Researcher: The target is a heavy-metal-associated domain-containing protein from Acidobacteriota, possibly just one domain of it: MKAELNISGMHCESCAADIQETLAETAGVSYAQVSYNDRQAIVDFDENTVQQATILKKIQDLGYTATIAGELQSGVGA

The starting design is an 88-residue minibinder: SNYEMPFRVKGKTFTVTVPVRASDLTDKPTDERVFIVEMELEEGEIYRVEIRVRRLKDGTLRFRMRVIRISDGKVVSLNVMKVPADPN

Modelled complex:
């Protein structure tokens, strides 16, 4: 599965590096791209190993605000 | 083996081919392979793509990429890709 995340509070490369390291250490994540300029992350993950909500929580636990990009279609809050 | 590592710049996806064999790497932290390539991904814009490859304790290959726009030296993305050592 692929998730695009909007991330607030990422102000420098070291912030992006922290998020990248967290994603790299997460079991089930096979690929991640973090762009601090776009305030965005793109994550490929195995939904049988890790849930999208767990990925969000890990980023939020670092102290950033993270939301699903494009969640305006019929997601949980439809 | 040739691994392909994708990355996205301004909505377009590109790939870098990384010629590395898992059997040539140990899991020691100092045993790291570095690949550097420069690519013109937009007309007039050259990007430096730096890829560092390590073998992890469980045999996984971990690829770390930095994408740098040469004109201003700005790091535009950080990427990681993990590939199991025993893919079939």
């Amino acid at each position: 599965m692929k998730a695009e995340l909007n991330i607030s509070g990422m102000h420098c490369e070291s912030c992006a590096a922290d998020i990248q390291e967290t994603l790299a250490e997460t079991a089930g994540v096979s690929y991640a791209q973090v762009s601090y300029n776009d305030r965005q992350a793109i994550v490929d993950f195995d939904e049988n190993t890790v849930q999208q909500a767990t990925i969000l929580k890990k980023i939020q636990d670092l102290g950033y605000t993270a939301t699903i990009a494009g969640e305006l279609q019929s997601g949980v809050g439809a | 083996s040739n691994y392909e590592m994708p990355f996205r710049v301004k909505g377009k996806t590109f790939t870098v081919t990384v010629p590395v064999r898992a059997s040539d790497l140990t899991d020691k932290p100092t045993d790291e392979r570095v690949f550097i390539v420069e690519m013109e991904l937009e007309e007039g814009e050259i990007y430096r793509v730096e890829i560092r490859v390590r073998r992890l304790k469980d045999g996984t290959l971990r690829f770390r990429m930095r994408v740098i726009r040469i004109s201003d030296g700005k790091v535009v993305s950080l990427n990681v890709m993990k590939v199991p050592a025993d893919p079939n």

Where do they meet?

Modeller: The structures and binding outcomes here are all computed, and none comes from an experiment. The binder's sixth strand pairs its backbone with the target strand around S30 to V34. Binder L78 and V80 reach toward the neighboring target helix, which carries A16, A17, Q20 and A24. From the binder's first strand, P6 rests on target Y31 and R8 forms a salt bridge with target E4. Binder R64 forms another with target E21.

Researcher: What does R64T/V80M do?

Modeller: It is predicted to bind better and becomes the working design. M80 keeps valine's backbone pairing with target A32 and its packing against Q20 and A24, and also reaches Y31. T64 gives up the salt bridge to target E21, while binder R66 finds one with target E13. The longer hydrophobic side chain may fit better at 80, but the replacements are not separated.

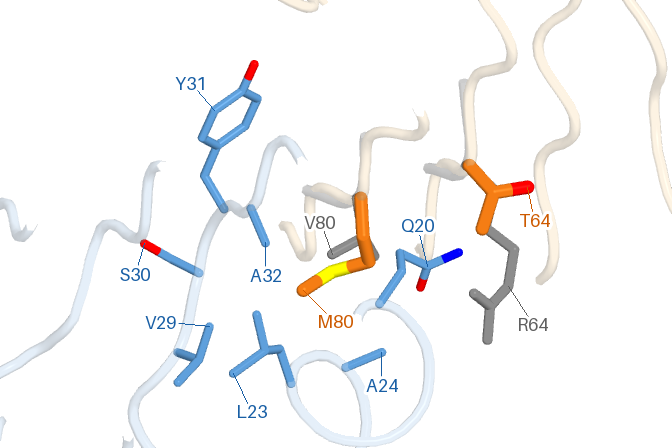
V80M and R64T near target Q20, A24, Y31 and A32, with old side chains gray, new ones orange and target residues blue. In every panel, a dashed line is a polar contact in that particular model; the discussion ignores those that don't recur across predictions.

Researcher: And P6V/K74Y?

Modeller: That mutant ranks worse. V6 retains the backbone hydrogen bond to target Y31 but loses proline's packing against it. Y74 leans on target Y36, where lysine lay against N37. Either change could be responsible.

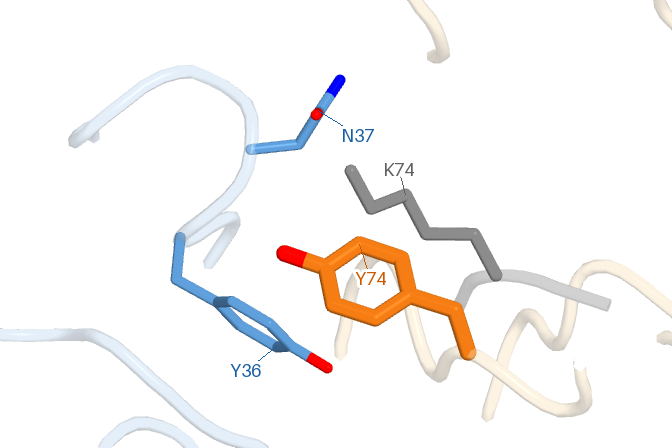
K74Y beside target Y36 and N37.

Researcher: How does T64R/N79A fare?

Modeller: It is computed to be favorable, and both replacements carry forward. R64 restores the salt bridge to target E21, although binder R66 loses its own. A79 exchanges asparagine's hydrogen bonds to target Y31 and Q33 for simple packing, and binder S77 now hydrogen-bonds to Q33 and the V34 backbone. A small side chain may let the paired strands settle together.

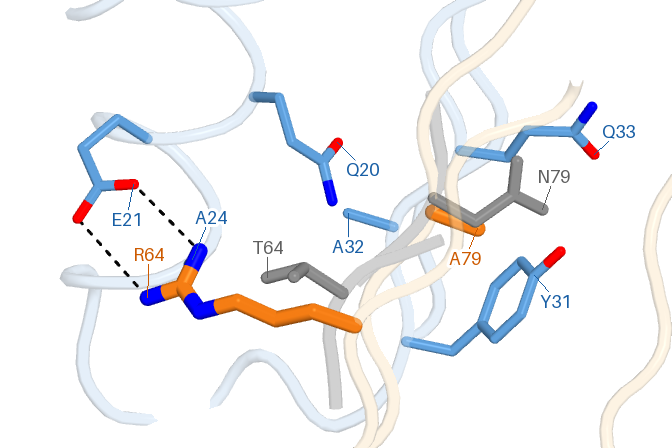
N79A and T64R near target E21, Y31 and Q33.

Researcher: What about S77L/A79N?

Modeller: The pair is predicted to be harmful. Leucine cannot make serine's side-chain hydrogen bonds and instead lies against target Q33 and S35. N79 regains a hydrogen bond to target Y31, which does not rescue the mutant. This comparison alone cannot say which replacement costs more.

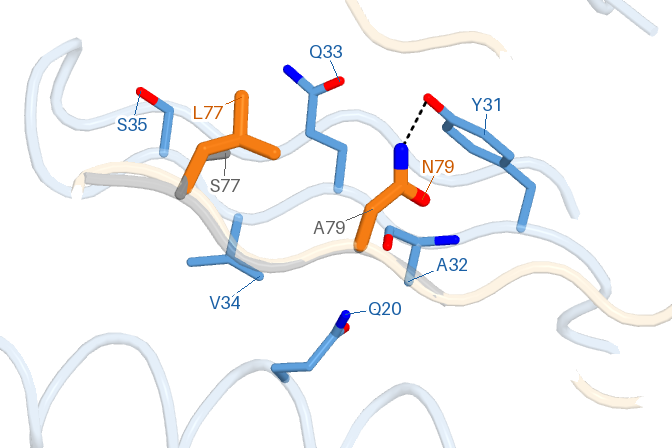
A79N and S77L along target Y31, Q33 and S35.

Researcher: What happens with M80E?

Modeller: It is predicted to bind far worse, and no reliable bound arrangement emerges. Methionine packs against target A24 while its backbone pairs with A32. Glutamate would put a charge against that nonpolar spot, probably shedding water with no compensating partner.

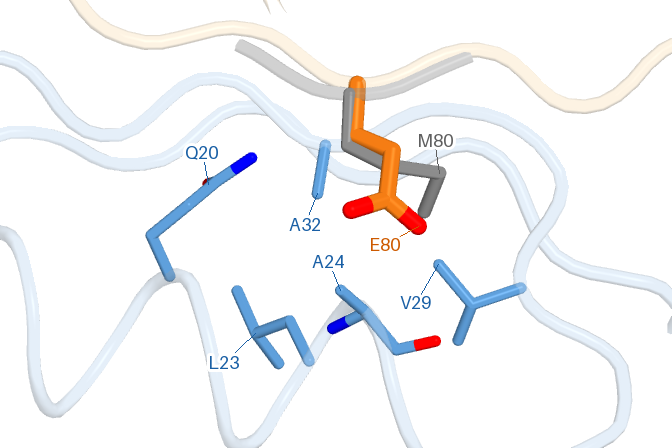
M80E laid onto the earlier design's pose, near target Q20, L23, A24, V29 and A32.

Researcher: And T60R, on the binder's fifth strand?

Modeller: It ranks better and joins the working design. Neither threonine nor arginine makes lasting contact with the target, so the contacts do not explain the gain.

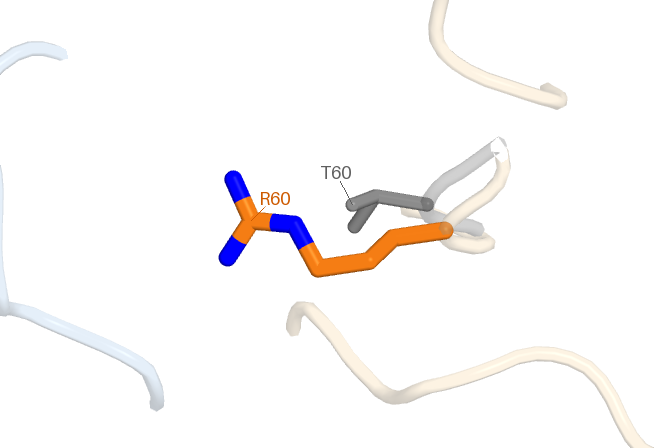
T60R, with no target residue close enough to draw.

Researcher: How does M80E do with R60 in place?

Modeller: Again it ranks far worse, with no dependable placement on the target. The likely cause is the same: a carboxylate is a poor substitute for methionine against target A24.

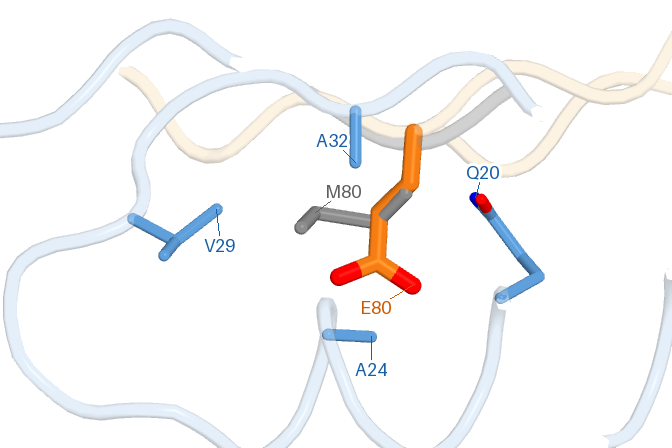
M80E overlaid on the earlier design's pose, beside target Q20, A24, V29 and A32.

Researcher: What does R8T/K10N do?

Modeller: It is computed to be unfavorable. T8 keeps the backbone hydrogen bond to target Q33 but loses the salt bridge to E4 and the packing on I42. N10 only grazes target N37 and D38, whereas K10 had a backbone hydrogen bond to D38. Escaping the like charge of target K2 near position 8 apparently does not offset these losses.

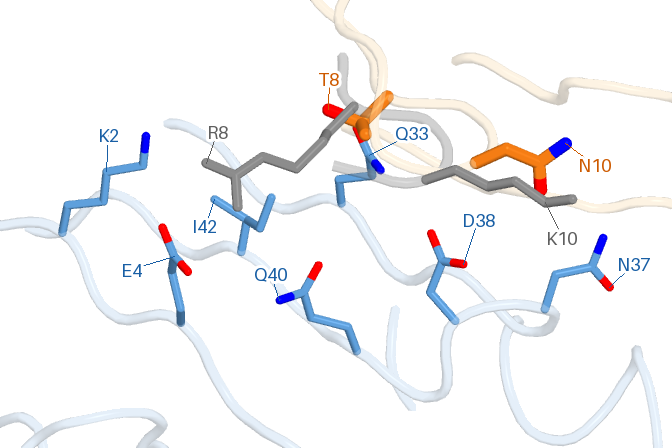
R8T and K10N near target K2, E4, Q33, D38 and I42.

Researcher: And F7W/K74D?

Modeller: This mutant is predicted to bind worse. Either aromatic at 7 merely brushes target Y31 and Q33. D74 gains a hydrogen bond to target Y36, and binder R66 bridges to target E13. However, binder V76 loses its backbone pairing with Y36, and binder S77 loses contact with target V34 and S35. That loosening of the strand may outweigh the gains.

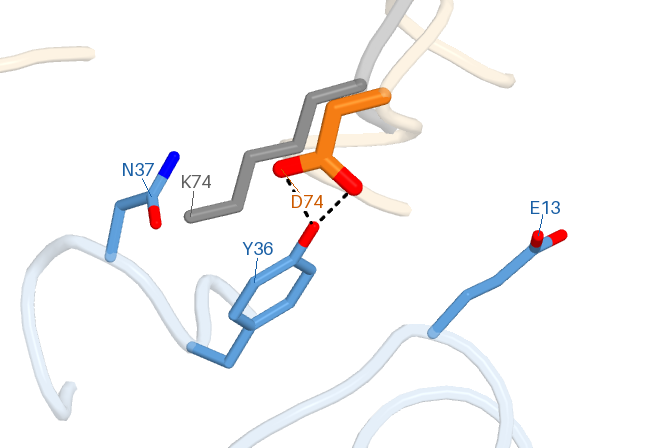
K74D near target E13, Y36 and N37.

Researcher: What about T17P/S23A/S77L?

Modeller: Together they are predicted to be helpful, and all three carry forward. Binder positions 17 and 23 have no stable target contact before or after. L77 trades serine's hydrogen bonds for packing across target Q33 and S35, and binder R8 adds a hydrogen bond to target Q40. Leucine is thus acceptable here, which casts suspicion on A79N in the earlier pair, though S77L cannot take sole credit.

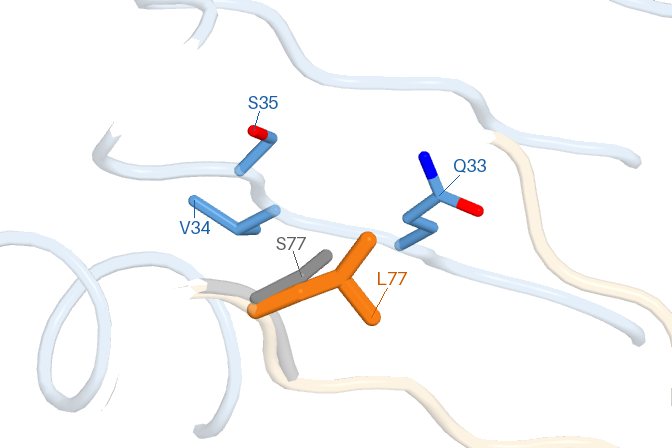
S77L against target Q33, V34 and S35.

Researcher: How does R64K/A79G/M80E fare?

Modeller: It ranks far worse. K64 does not hold arginine's salt bridge to target E21, and G79 lacks the methyl group that packed on target Q33. E80 still sits against target A24 and pairs with A32, but a contact need not be favorable. Given its effect alone, glutamate is the likeliest culprit.

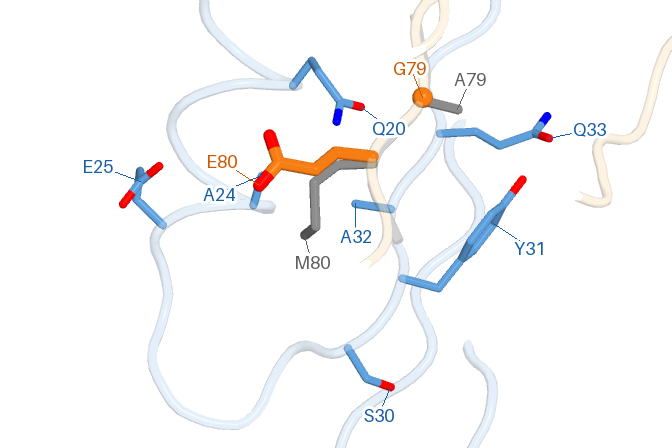
M80E and A79G near target A24, A32 and Q33.

Researcher: And L78I/A79V?

Modeller: That is computed to be unfavorable. I78 keeps leucine's packing on target A17 and Q20 and its backbone pairing with V34, while V79 adds target Y31 to alanine's contact with Q33. Yet binder R8 and K10 lose hydrogen bonds to target Q40 and D38. Side chains that branch close to the backbone may subtly alter how the binder sits.

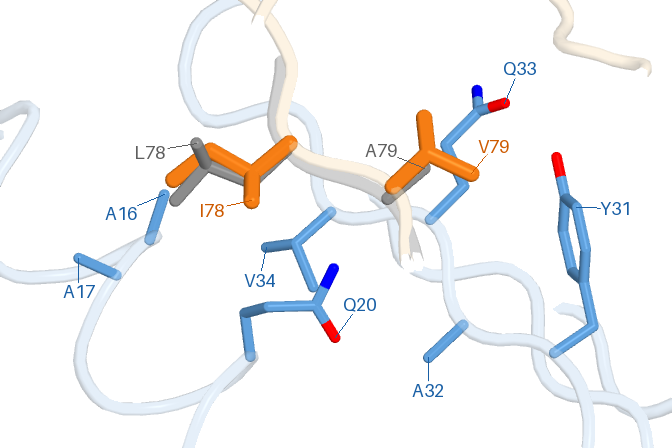
L78I and A79V near target A17, Q20, Y31 and Q33.

Researcher: What does R62S do?

Modeller: It is predicted to be harmless but brings no gain, so R62 stays. Neither side chain holds on to the target, consistent with a position outside the interface.

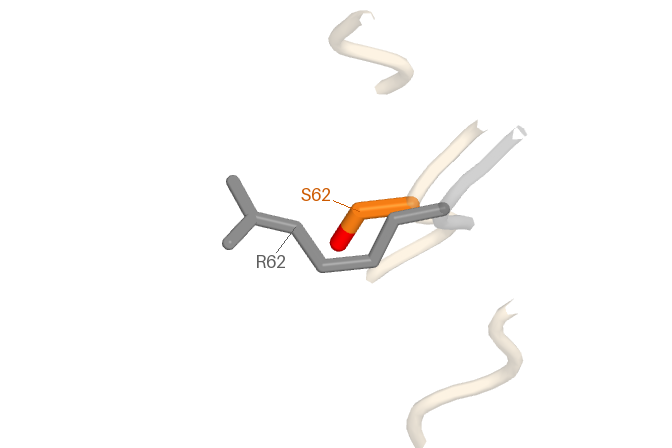
R62S, with no target residue near enough to show.

Researcher: And R64Q?

Modeller: It ranks about the same, and the working design keeps arginine. Neutral glutamine loses the salt bridge to target E21, and binder R8 lets go of target Q40. Both contacts therefore seem dispensable, perhaps because water competes well for these polar groups.

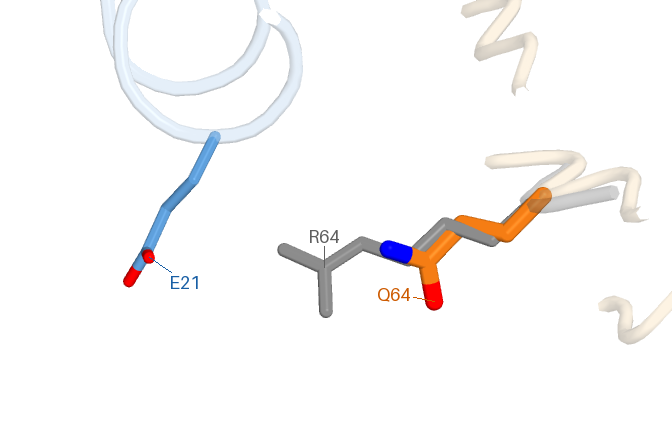
R64Q beside target E21.

Researcher: What happens with P6A/L77F?

Modeller: The mutant is predicted to bind far worse. A6 loses proline's hold on target Y31, and F77 touches target Q33 but no longer S35. Binder R8 leaves target E4, Q33 and Q40 for a salt bridge with D38. The first strand appears dislodged, whether by the missing proline, the bulky phenylalanine or both.

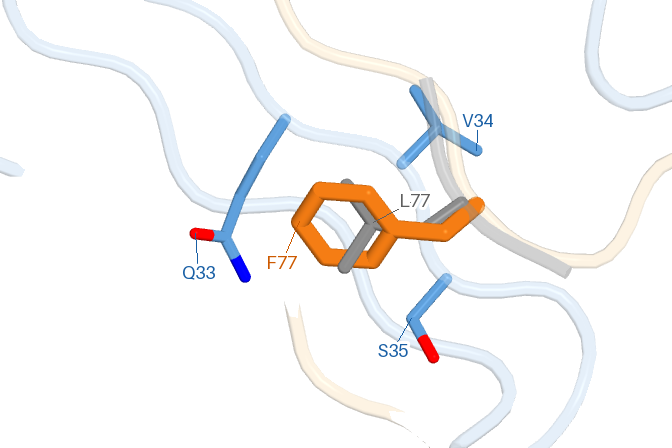
L77F near target Q33, V34 and S35.

Researcher: What about P6Q/F7W/K74Y?

Modeller: The combination is predicted to be harmful. Q6 keeps the backbone hydrogen bond to target Y31 but not the packing, and W7 stays as marginal as phenylalanine. Y74 adds target Y36 to lysine's contact with E13. Every mutant lacking P6 loses packing on Y31 and ranks lower, which suggests the ring matters, though it is never replaced alone.

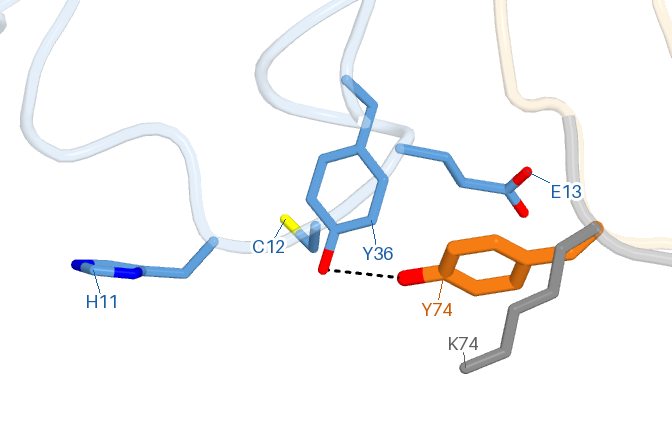
K74Y near target H11, C12, E13 and Y36.

Researcher: And R8K/V16I?

Modeller: Predicted binding is essentially unchanged, and neither replacement is kept. K8 preserves the salt bridge to target E4, the backbone hydrogen bond to Q33 and the packing on I42, losing only Q40. Binder position 16 makes no lasting target contact either way. A long, positive side chain seems sufficient at 8.

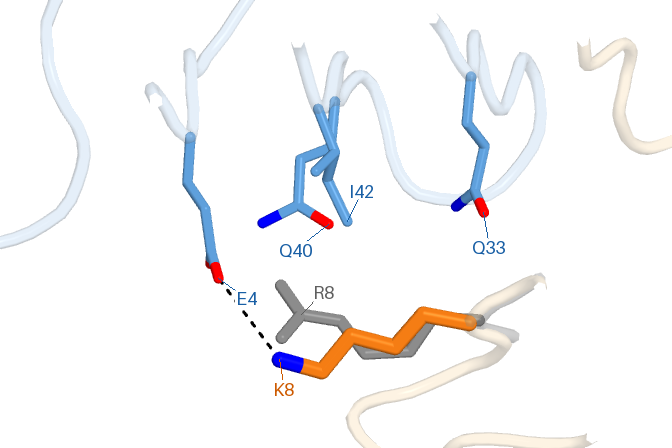
R8K near target E4, Q33, Q40 and I42.

Researcher: How does F7W/L78V/M80R fare?

Modeller: It ranks far worse, and the binder shifts on the target. W7 still only skims target Y31 and Q33, and the shorter V78 touches target A16 in place of A17. R80 keeps methionine's contacts but brings a charge against target A24. Binder R8, K10 and R64 lose their links to target Q40, D38 and E21. Position 80 may tolerate neither charge, although the other replacements could contribute.

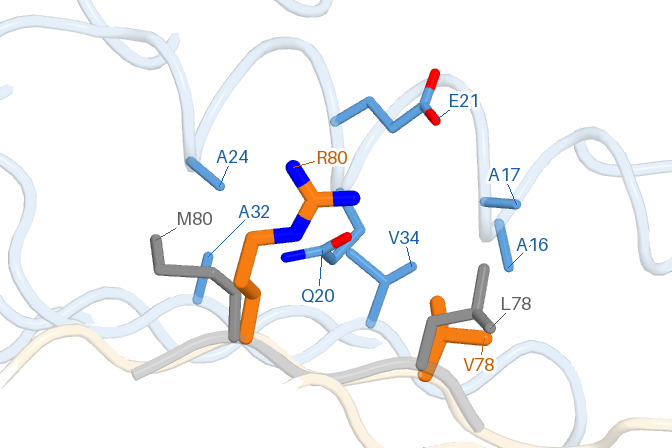
L78V and M80R near target A16, A17, Q20 and A24.

Researcher: Which design is best overall?

Modeller: The one carrying T17P/S23A/T60R/S77L/N79A/V80M, which ranks far better than the start and has a confidently predicted interface: SNYEMPFRVKGKTFTVPVPVRAADLTDKPTDERVFIVEMELEEGEIYRVEIRVRRLKDGRLRFRMRVIRISDGKVVLLAMMKVPADPN

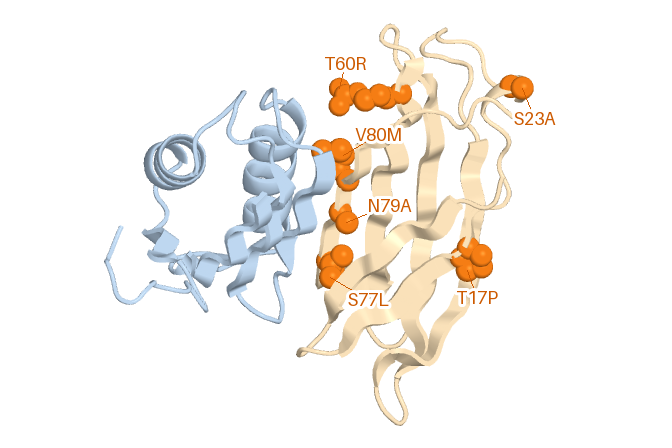
The final complex, with the target pale blue, the binder pale orange and side chains that differ from the start as orange spheres.

Researcher: So what does this target want from a binder?

Modeller: The predictions favor a strand whose backbone pairs with target Y36, V34, A32 and S30, through binder positions 76, 78, 80 and 82. Along it they favor methionine at 80 against target A24, leucine at 78 against A17 and Q20, and a small alanine at 79 against Q33, with leucine acceptable at 77. On the binder's first strand, they favor proline at 6 on target Y31 and arginine or lysine at 8, reaching target E4 and I42. The salt bridge from binder 64 to target E21 looks optional.

The clearest thing to avoid is glutamate at 80, and probably any charge there. Evidence from combined replacements also argues against losing P6, shortening the side chain at 8, branching near the backbone at 78 and 79, and placing tryptophan at 7, tyrosine or aspartate at 74, or phenylalanine at 77.